# Nanobody substitutions against a META domain-containing protein

The target is a META domain-containing protein from Rhodanobacteraceae, possibly just one domain of it.

Target sequence: MTETWQRVDGEWRLRLVHTDRIRRNPPAIALNPQDIDPWVGTYGNGDATYRIERHGLKISGQRSGKQPEILEAEARDVLFQPDNLYVRKVLQRDAGGKVTGFMDRDENSDRLWTRVDR

Starting nanobody sequence: QLQLVESGGGLVQAGGSLRLSCTASGSTKTMGWFRQGPGKEREFVAYIFIDWDLTYYADSVKGRFTISRDNAKNTLYLQMNSLKSEDTAVYYCAAKRSNRSGNKVWGKGTRVTVSS

In silico complex, binder last:
């Protein structure tokens, strides 16, 4: 079963397609530093940490103990890994707009990464 | 097909230094060093995003190891200082031709042994 994400009314939706077994990256959009910086920081999930950094207009992510990865934006509050189309990082904000974490959203599972202090 | 050849491994006393080299047969977008100690799984050591000029290190080697690259020679280096017995492993070079897709290509490895 091939999984493809499509943008519908400003939201990404999973669409199953049997005609192509190769997953493809969605088109990346460019974010300004002010849209990237809310992501920047360290997040926790159990014993693991995930660090997001900005390098100019580029975004990197790194899970503790693992090699770093490149992150790209599908939307201001949605990042993806170009090498891993199964997972989306969806920014979590409180009512005042303050970033509280992000959700790693995979097909049938979600993993919450909660922002930790500096 | 991209080929990676490591060199520079050997036997060294604890506290000593070694420099590993990895020459790629073609252009690459990322390169890095991984290692596999006796009875252990392969683990991340150092990594570089070439176009971004960004380097990353495992916590266990930070401050002691330095990754660098000679673009003219298509060669990646790992300078290993203040070596410890825990650094004993086969060191593997890995590379990708693209930042956005593709599997890593691996070298055959070079053995580093750190004696007390």

The site on the target combines strand residues, including H55, S60 and E72, with a loop running from G65 to I70 and another carrying P82 and D83. All structures and outcomes here are computed predictions, not measurements.

Each step modifies the baseline, the best design so far. Substitutions are always in the binder, and the residues they contact are the target's. Numbering is sequential along each chain and follows no antibody scheme.

## Step 1

Binder Y47, at the start of CDR2, rests against target Q67 and P68. Would Y to V at position 47 make the nanobody bind any differently?

Yes, it is predicted to bind more weakly, so the starting design remains the baseline. Valine keeps P68 but loses Q67, probably because it lacks the ring's reach.

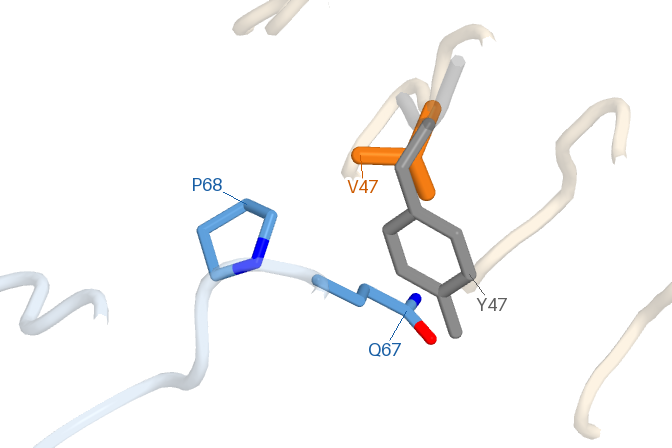
Y to V at position 47 beside Q67 and P68, with the old side chain gray, the new one orange and target residues blue. The close-ups each come from a single predicted structure, whose polar contacts are dashed; the discussion ignores those that don't recur across predictions.

## Step 2

In CDR3, N99 lies against target I70. Is the variant with N to R at position 99 a poorer binder than the baseline?

Yes, it is modelled as poorer, and N99 stays. Arginine still meets I70, so the contacts do not explain the decline.

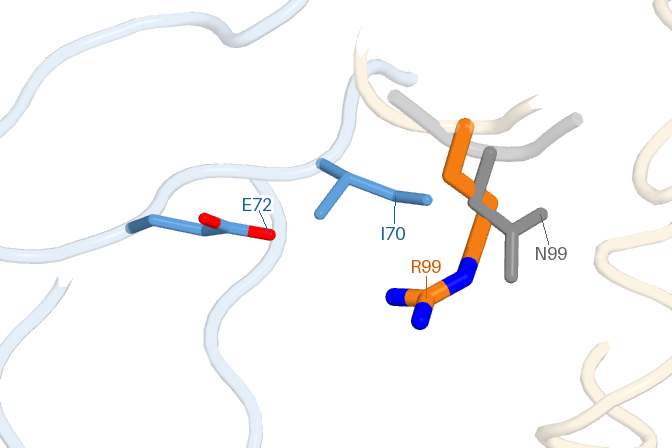
N to R at position 99, with target I70 and E72.

## Step 3

In the CDR2 region, F49 covers target P68, E69 and I70, while Y56 hydrogen bonds to H55 and S60 and leans on P68. Does F to N at position 49, with Y to Q at position 56, weaken or strengthen the grip?

It greatly weakens the predicted grip, and neither is kept. The variant cannot be placed reliably on the target. Losing both aromatic rings plausibly removes much of the packing, though their effects cannot be separated here.

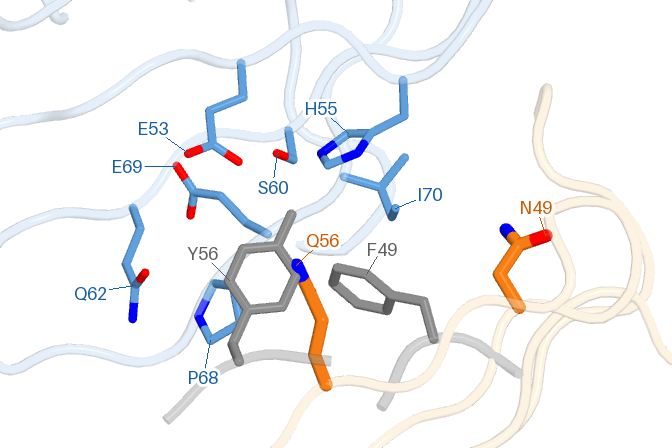
F to N at position 49 and Y to Q at position 56, near target H55, S60 and P68 to I70.

## Step 4

With F to D at position 49 replacing the ring over target P68, E69 and I70, does the nanobody still hold on as well?

No, it is expected to hold on far less well, and F49 stays. Its position on the target becomes uncertain. Aspartate is short and charged, probably a poor partner for nonpolar P68 and I70.

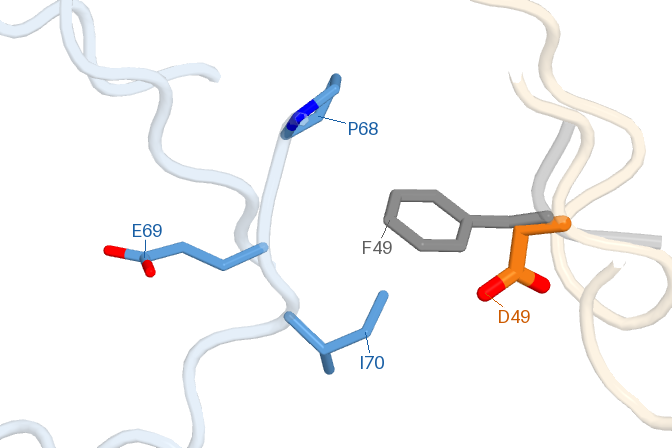
F to D at position 49, with target P68, E69 and I70.

## Step 5

The target patch under F49 includes acidic E69. Does F to K at position 49 enhance binding?

No, predicted binding falls sharply, and the baseline stands. No dependable bound arrangement emerges. Since both charges fare badly, the likely need here is a broad nonpolar surface.

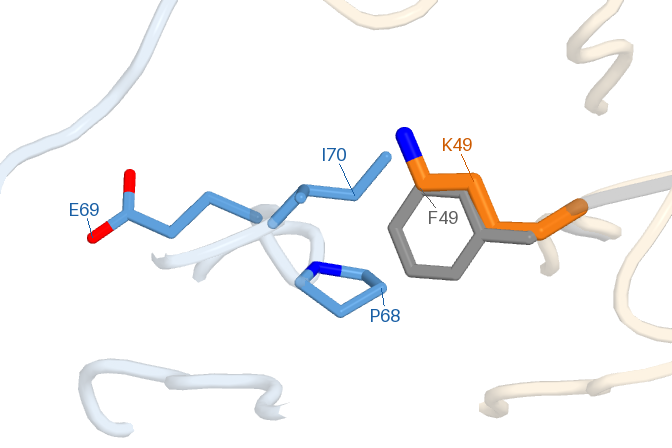
F to K at position 49, overlaid on the baseline's pose beside target P68, E69 and I70.

## Step 6

G102 in CDR3 only grazes target D83. Would G to P at position 102 make any difference to binding?

Yes, predicted binding is far stronger, and this variant becomes the baseline. Proline also only grazes D83, so its contacts do not explain the gain. Glycine is flexible and proline restricts the backbone, which may hold CDR3 in a shape suited to the site.

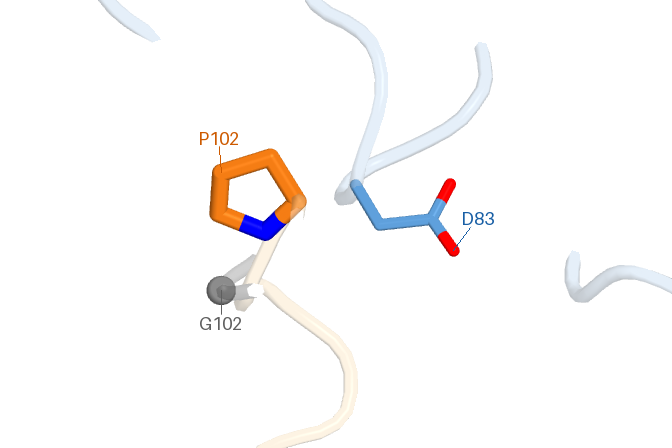
G to P at position 102 near target D83, with the previous binder overlaid on the new pose.

## Step 7

In CDR3, K96 forms a salt bridge with target D83, while R100 forms one with E72 and rests on P82. Do K to D at position 96 and R to G at position 100 make a poorer binder?

Yes, a far poorer one in the prediction, and both are dropped. The complex has no trustworthy geometry. The pair removes positive charges facing target acids and adds a negative one, a likely electrostatic mismatch.

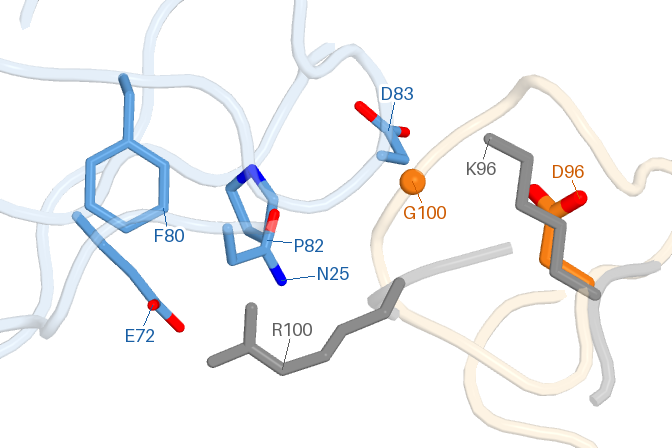
K to D at position 96 and R to G at position 100, overlaid on the baseline's pose near target E72, P82 and D83.

## Step 8

Y56 hydrogen bonds to target H55 and S60 and touches P68, and N99 meets I70. Does Y to S at position 56, with N to S at position 99, loosen or tighten the grip?

It loosens the computed grip, so the baseline stays. S56 keeps P68 but hydrogen bonds to Q62 instead, and S99 merely brushes I70 and D83. Either shorter side chain could account for the loss.

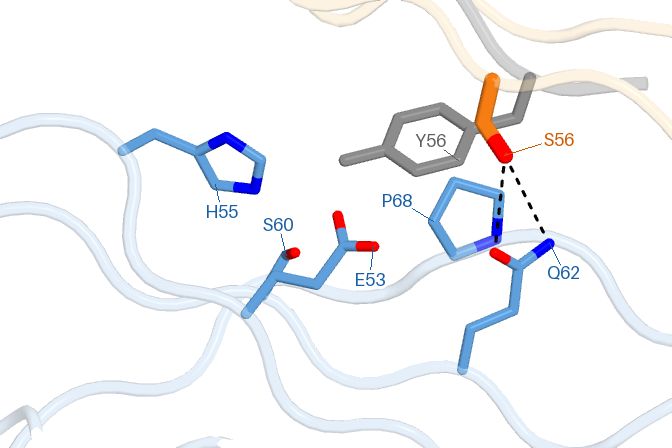
Y to S at position 56, with target H55, S60, Q62 and P68.

## Step 9

F49 sits on target P68, E69 and I70, and K96 pairs with D83. After F to H at position 49 and K to Y at position 96, does the nanobody hold on as well as before?

No, its modelled hold is much weaker, and neither is carried forward. Its placement is unreliable. Histidine is more polar than phenylalanine and tyrosine lacks lysine's charge, so both packing and charge pairing may suffer.

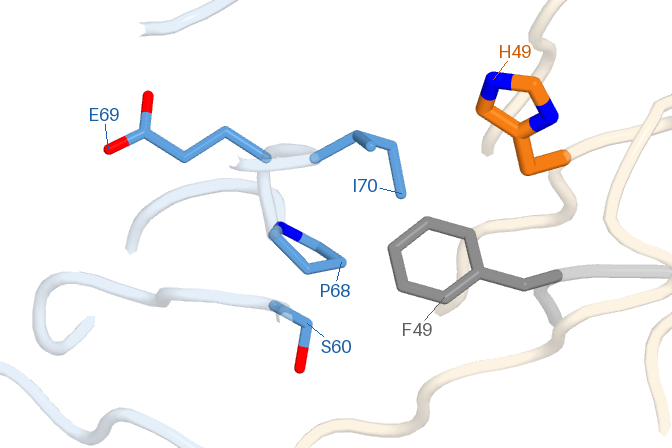
F to H at position 49, with target S60, P68, E69 and I70.

## Step 10

K104, late in CDR3, hydrogen bonds to target Q67. Does K to S at position 104 enhance binding?

No, predicted binding is essentially unaltered, and the baseline keeps K104. Serine makes no lasting target contact, suggesting that this hydrogen bond contributes little.

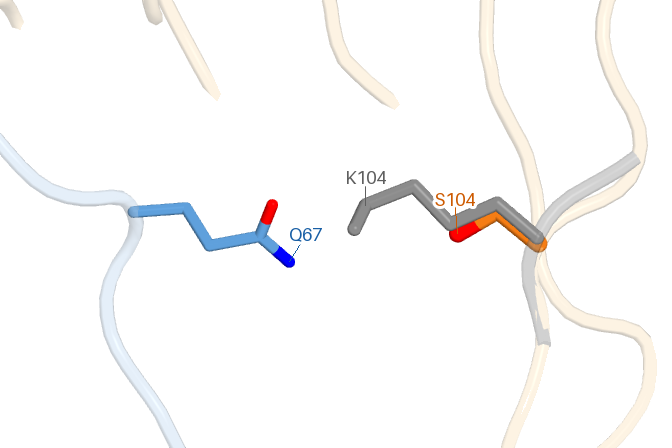
K to S at position 104, with target Q67.

## Step 11

In the current baseline, Y47 lies against target Q67 and P68 and also hydrogen bonds to Q67. Would Y to W at position 47 leave the nanobody binding any differently?

No, it is expected to bind about equally well, and Y47 stays. Tryptophan retains only P68, as valine did. Their different outcomes suggest that a broad ring matters more than reaching Q67.

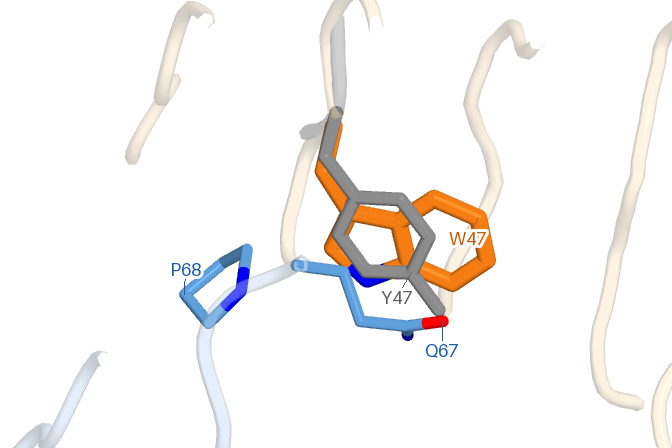
Y to W at position 47, with target Q67 and P68.

## Step 12

K96 pairs with target D83, and N99 rests on I70. Is the variant with K to Y at position 96 and N to K at position 99 a poorer binder?

Yes, it is predicted to be much poorer and is set aside. How it would sit on the target is unclear. A lysine at position 99 apparently cannot stand in for the one at 96.

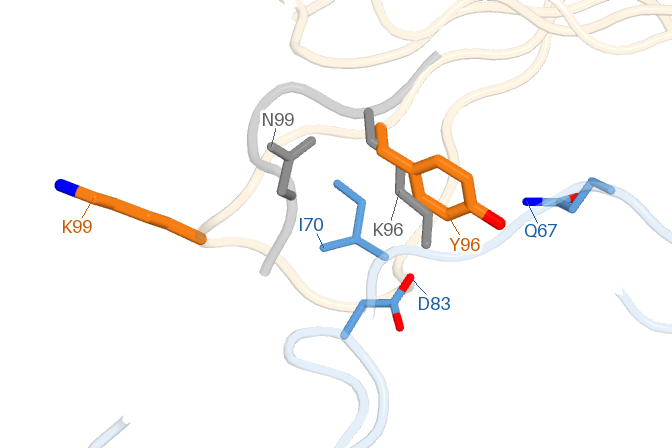
K to Y at position 96 and N to K at position 99, overlaid on the baseline's pose near target Q67, I70 and D83.

## Step 13

L54 in CDR2 leans against target H55. Does L to D at position 54 weaken or strengthen the grip?

Neither, the computed grip is essentially unchanged, and L54 remains. Aspartate keeps the H55 contact and adds a hydrogen bond to it, while binder W52 gains contact with S60. The cost of drawing a charge out of water may offset these gains.

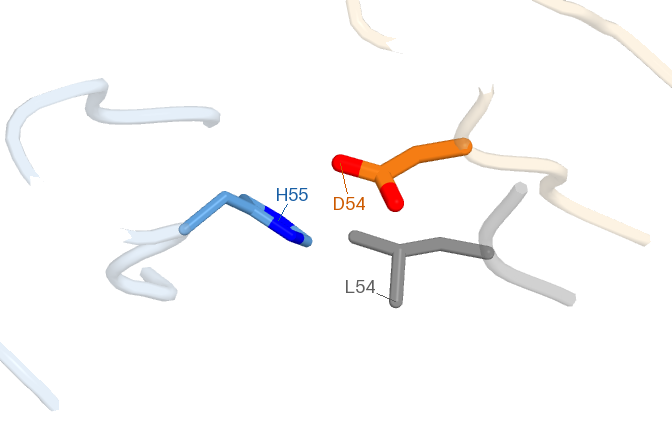
L to D at position 54, with target H55.

## Step 14

F49 spans target P68, E69 and I70. With F to S at position 49, does the nanobody still hold on as well?

No, the predicted hold is far weaker, and phenylalanine stays. No convincing bound orientation appears. A small neutral residue fares badly just as the charged ones do, again pointing to the ring's packing.

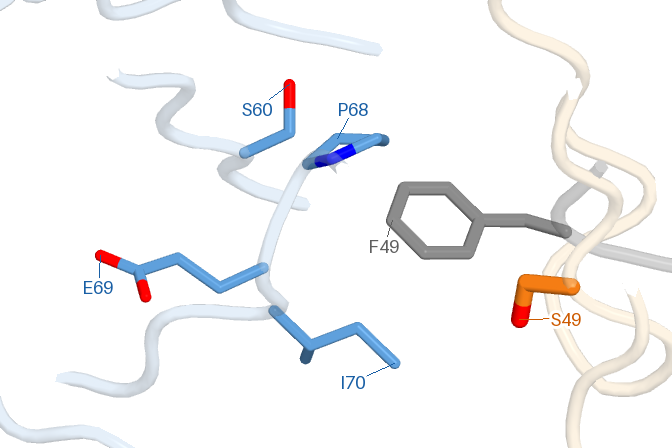
F to S at position 49, with target S60, P68, E69 and I70.

## Step 15

T30 in CDR1 has no persistent target contact, and K104 hydrogen bonds to Q67. Do T to S at position 30 and K to N at position 104 enhance binding?

Yes, they enhance predicted binding, and both enter the baseline. S30 still makes no regular contact, N104 keeps the Q67 hydrogen bond, and binder R100 loses its salt bridge with E72. These contacts do not explain the gain, and neither substitution can be credited alone.

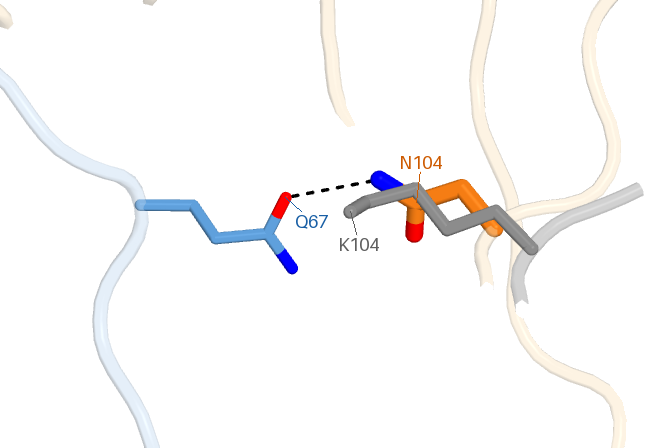
K to N at position 104, with target Q67.

## Step 16

L54 rests on target H55, and N104 hydrogen bonds to Q67. Would L to A at position 54 and N to M at position 104 change how well the nanobody binds?

Yes, it is modelled to bind more strongly and becomes the baseline. A54 only skims H55, as M104 does Q67. Elsewhere in the binder, W52 gains contact with S60, R100 recovers its E72 salt bridge, and Y47 lets go of Q67. The pair may help by letting other residues settle differently.

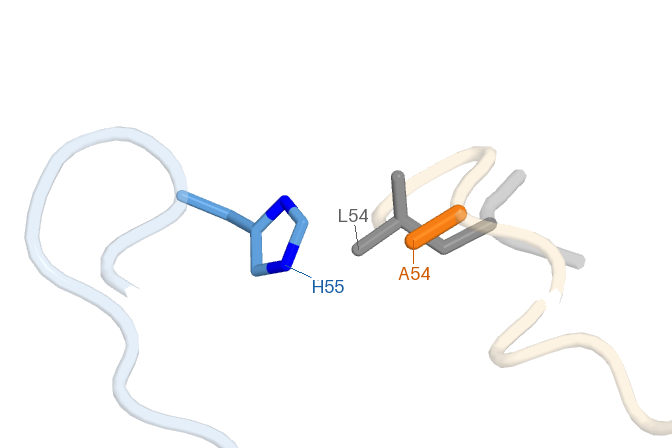
L to A at position 54, with target H55.

## Step 17

K96 still forms its salt bridge with target D83. Does K to L at position 96 make a poorer binder?

Yes, a far poorer one by prediction, so K96 stays. Leucine has no sustained target contact, although binder F44 gains contact with G65 and Y47 with Q67. This lone substitution points to the charge pair as a major contributor.

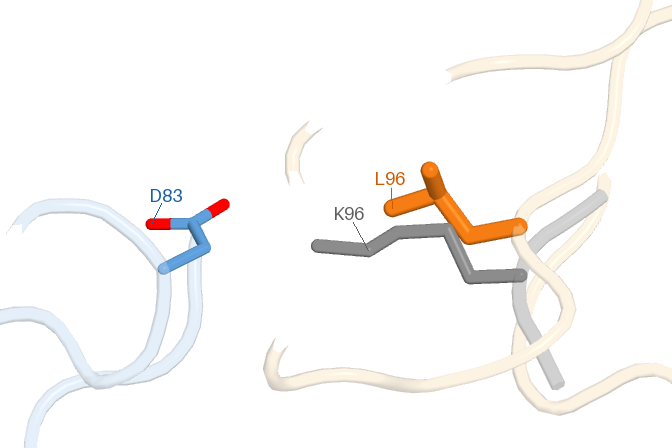
K to L at position 96, with target D83.

## Step 18

N99 meets target I70, while R100 pairs with E72 and lies against P82. Does N to F at position 99, with R to V at position 100, weaken or strengthen the grip?

It weakens the expected grip, and the baseline stands. F99 keeps I70 and adds a backbone-to-backbone hydrogen bond with D83, and binder Y47 and M104 settle against Q67. V100 only brushes N25, P82 and D83. Losing arginine's contacts may outweigh the additions, though bulk at position 99 could also hurt.

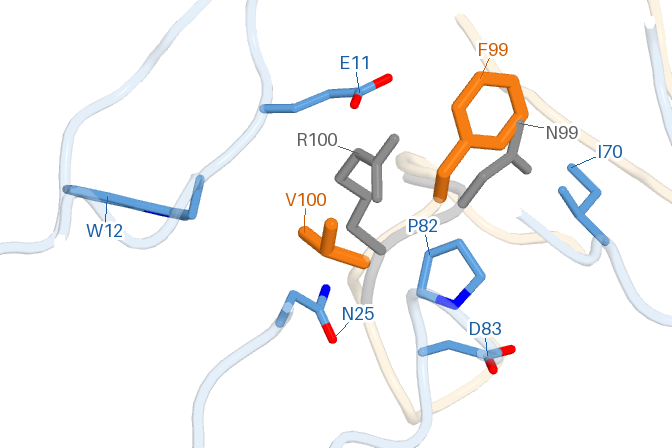
N to F at position 99 and R to V at position 100 near target N25, I70, P82 and D83, with the baseline overlaid on the new pose.

## Step 19

K96 pairs with target D83, and R100 engages E72 and P82. Do K to Y at position 96 and R to V at position 100 enhance binding?

No, they greatly reduce predicted binding, and neither is kept. Y96 hydrogen bonds to D83 and the backbone of P82, V100 has no stable contact, and binder N99 trades I70 for a backbone hydrogen bond with D83. Neutral hydrogen bonds seem a poor replacement for the salt bridges.

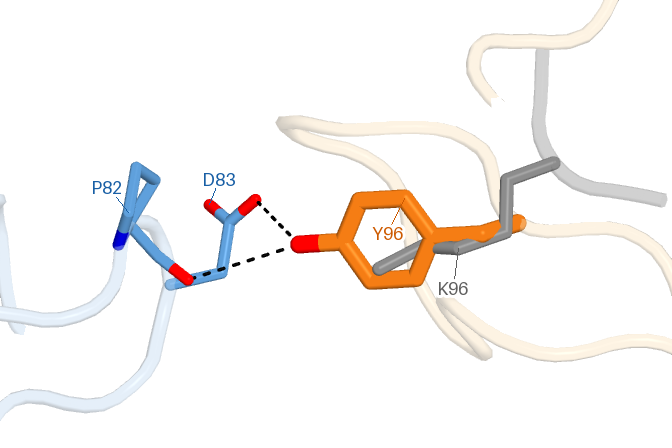
K to Y at position 96, with target P82 and D83.

## Which design ranks highest?

The step 16 variant does, with far better predicted binding than the start and a confidently modelled interface. It carries S30, A54, P102 and M104.

Final sequence: QLQLVESGGGLVQAGGSLRLSCTASGSTKSMGWFRQGPGKEREFVAYIFIDWDATYYADSVKGRFTISRDNAKNTLYLQMNSLKSEDTAVYYCAAKRSNRSPNMVWGKGTRVTVSS

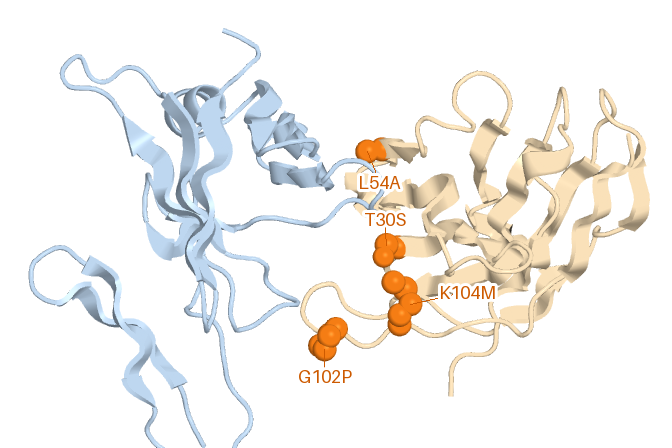
The final complex, with the target pale blue, the binder pale orange and side chains that differ from the start as orange spheres.

## What does this target want from a binder?

The predictions favor aromatic rings over the target loop around P68 and I70: phenylalanine at binder position 49, and tyrosine or tryptophan at 47. Y56 links that loop to target H55 and S60, though it is only ever changed alongside another residue. Binder F34, F44 and W52 add packing but are untested.

They also favor lysine at position 96, facing target D83. Asparagine at 99 and arginine at 100 appear worth keeping, though the evidence for R100 comes only from paired substitutions. Proline at 102 brings a large predicted gain, perhaps through loop shape. Positions 54 and 104 accept varied side chains, with alanine and methionine together ranking best.

The predictions argue against small, polar or charged residues at 49, valine at 47, arginine at 99, and removing the positive charge at 96, even when new hydrogen bonds take its place.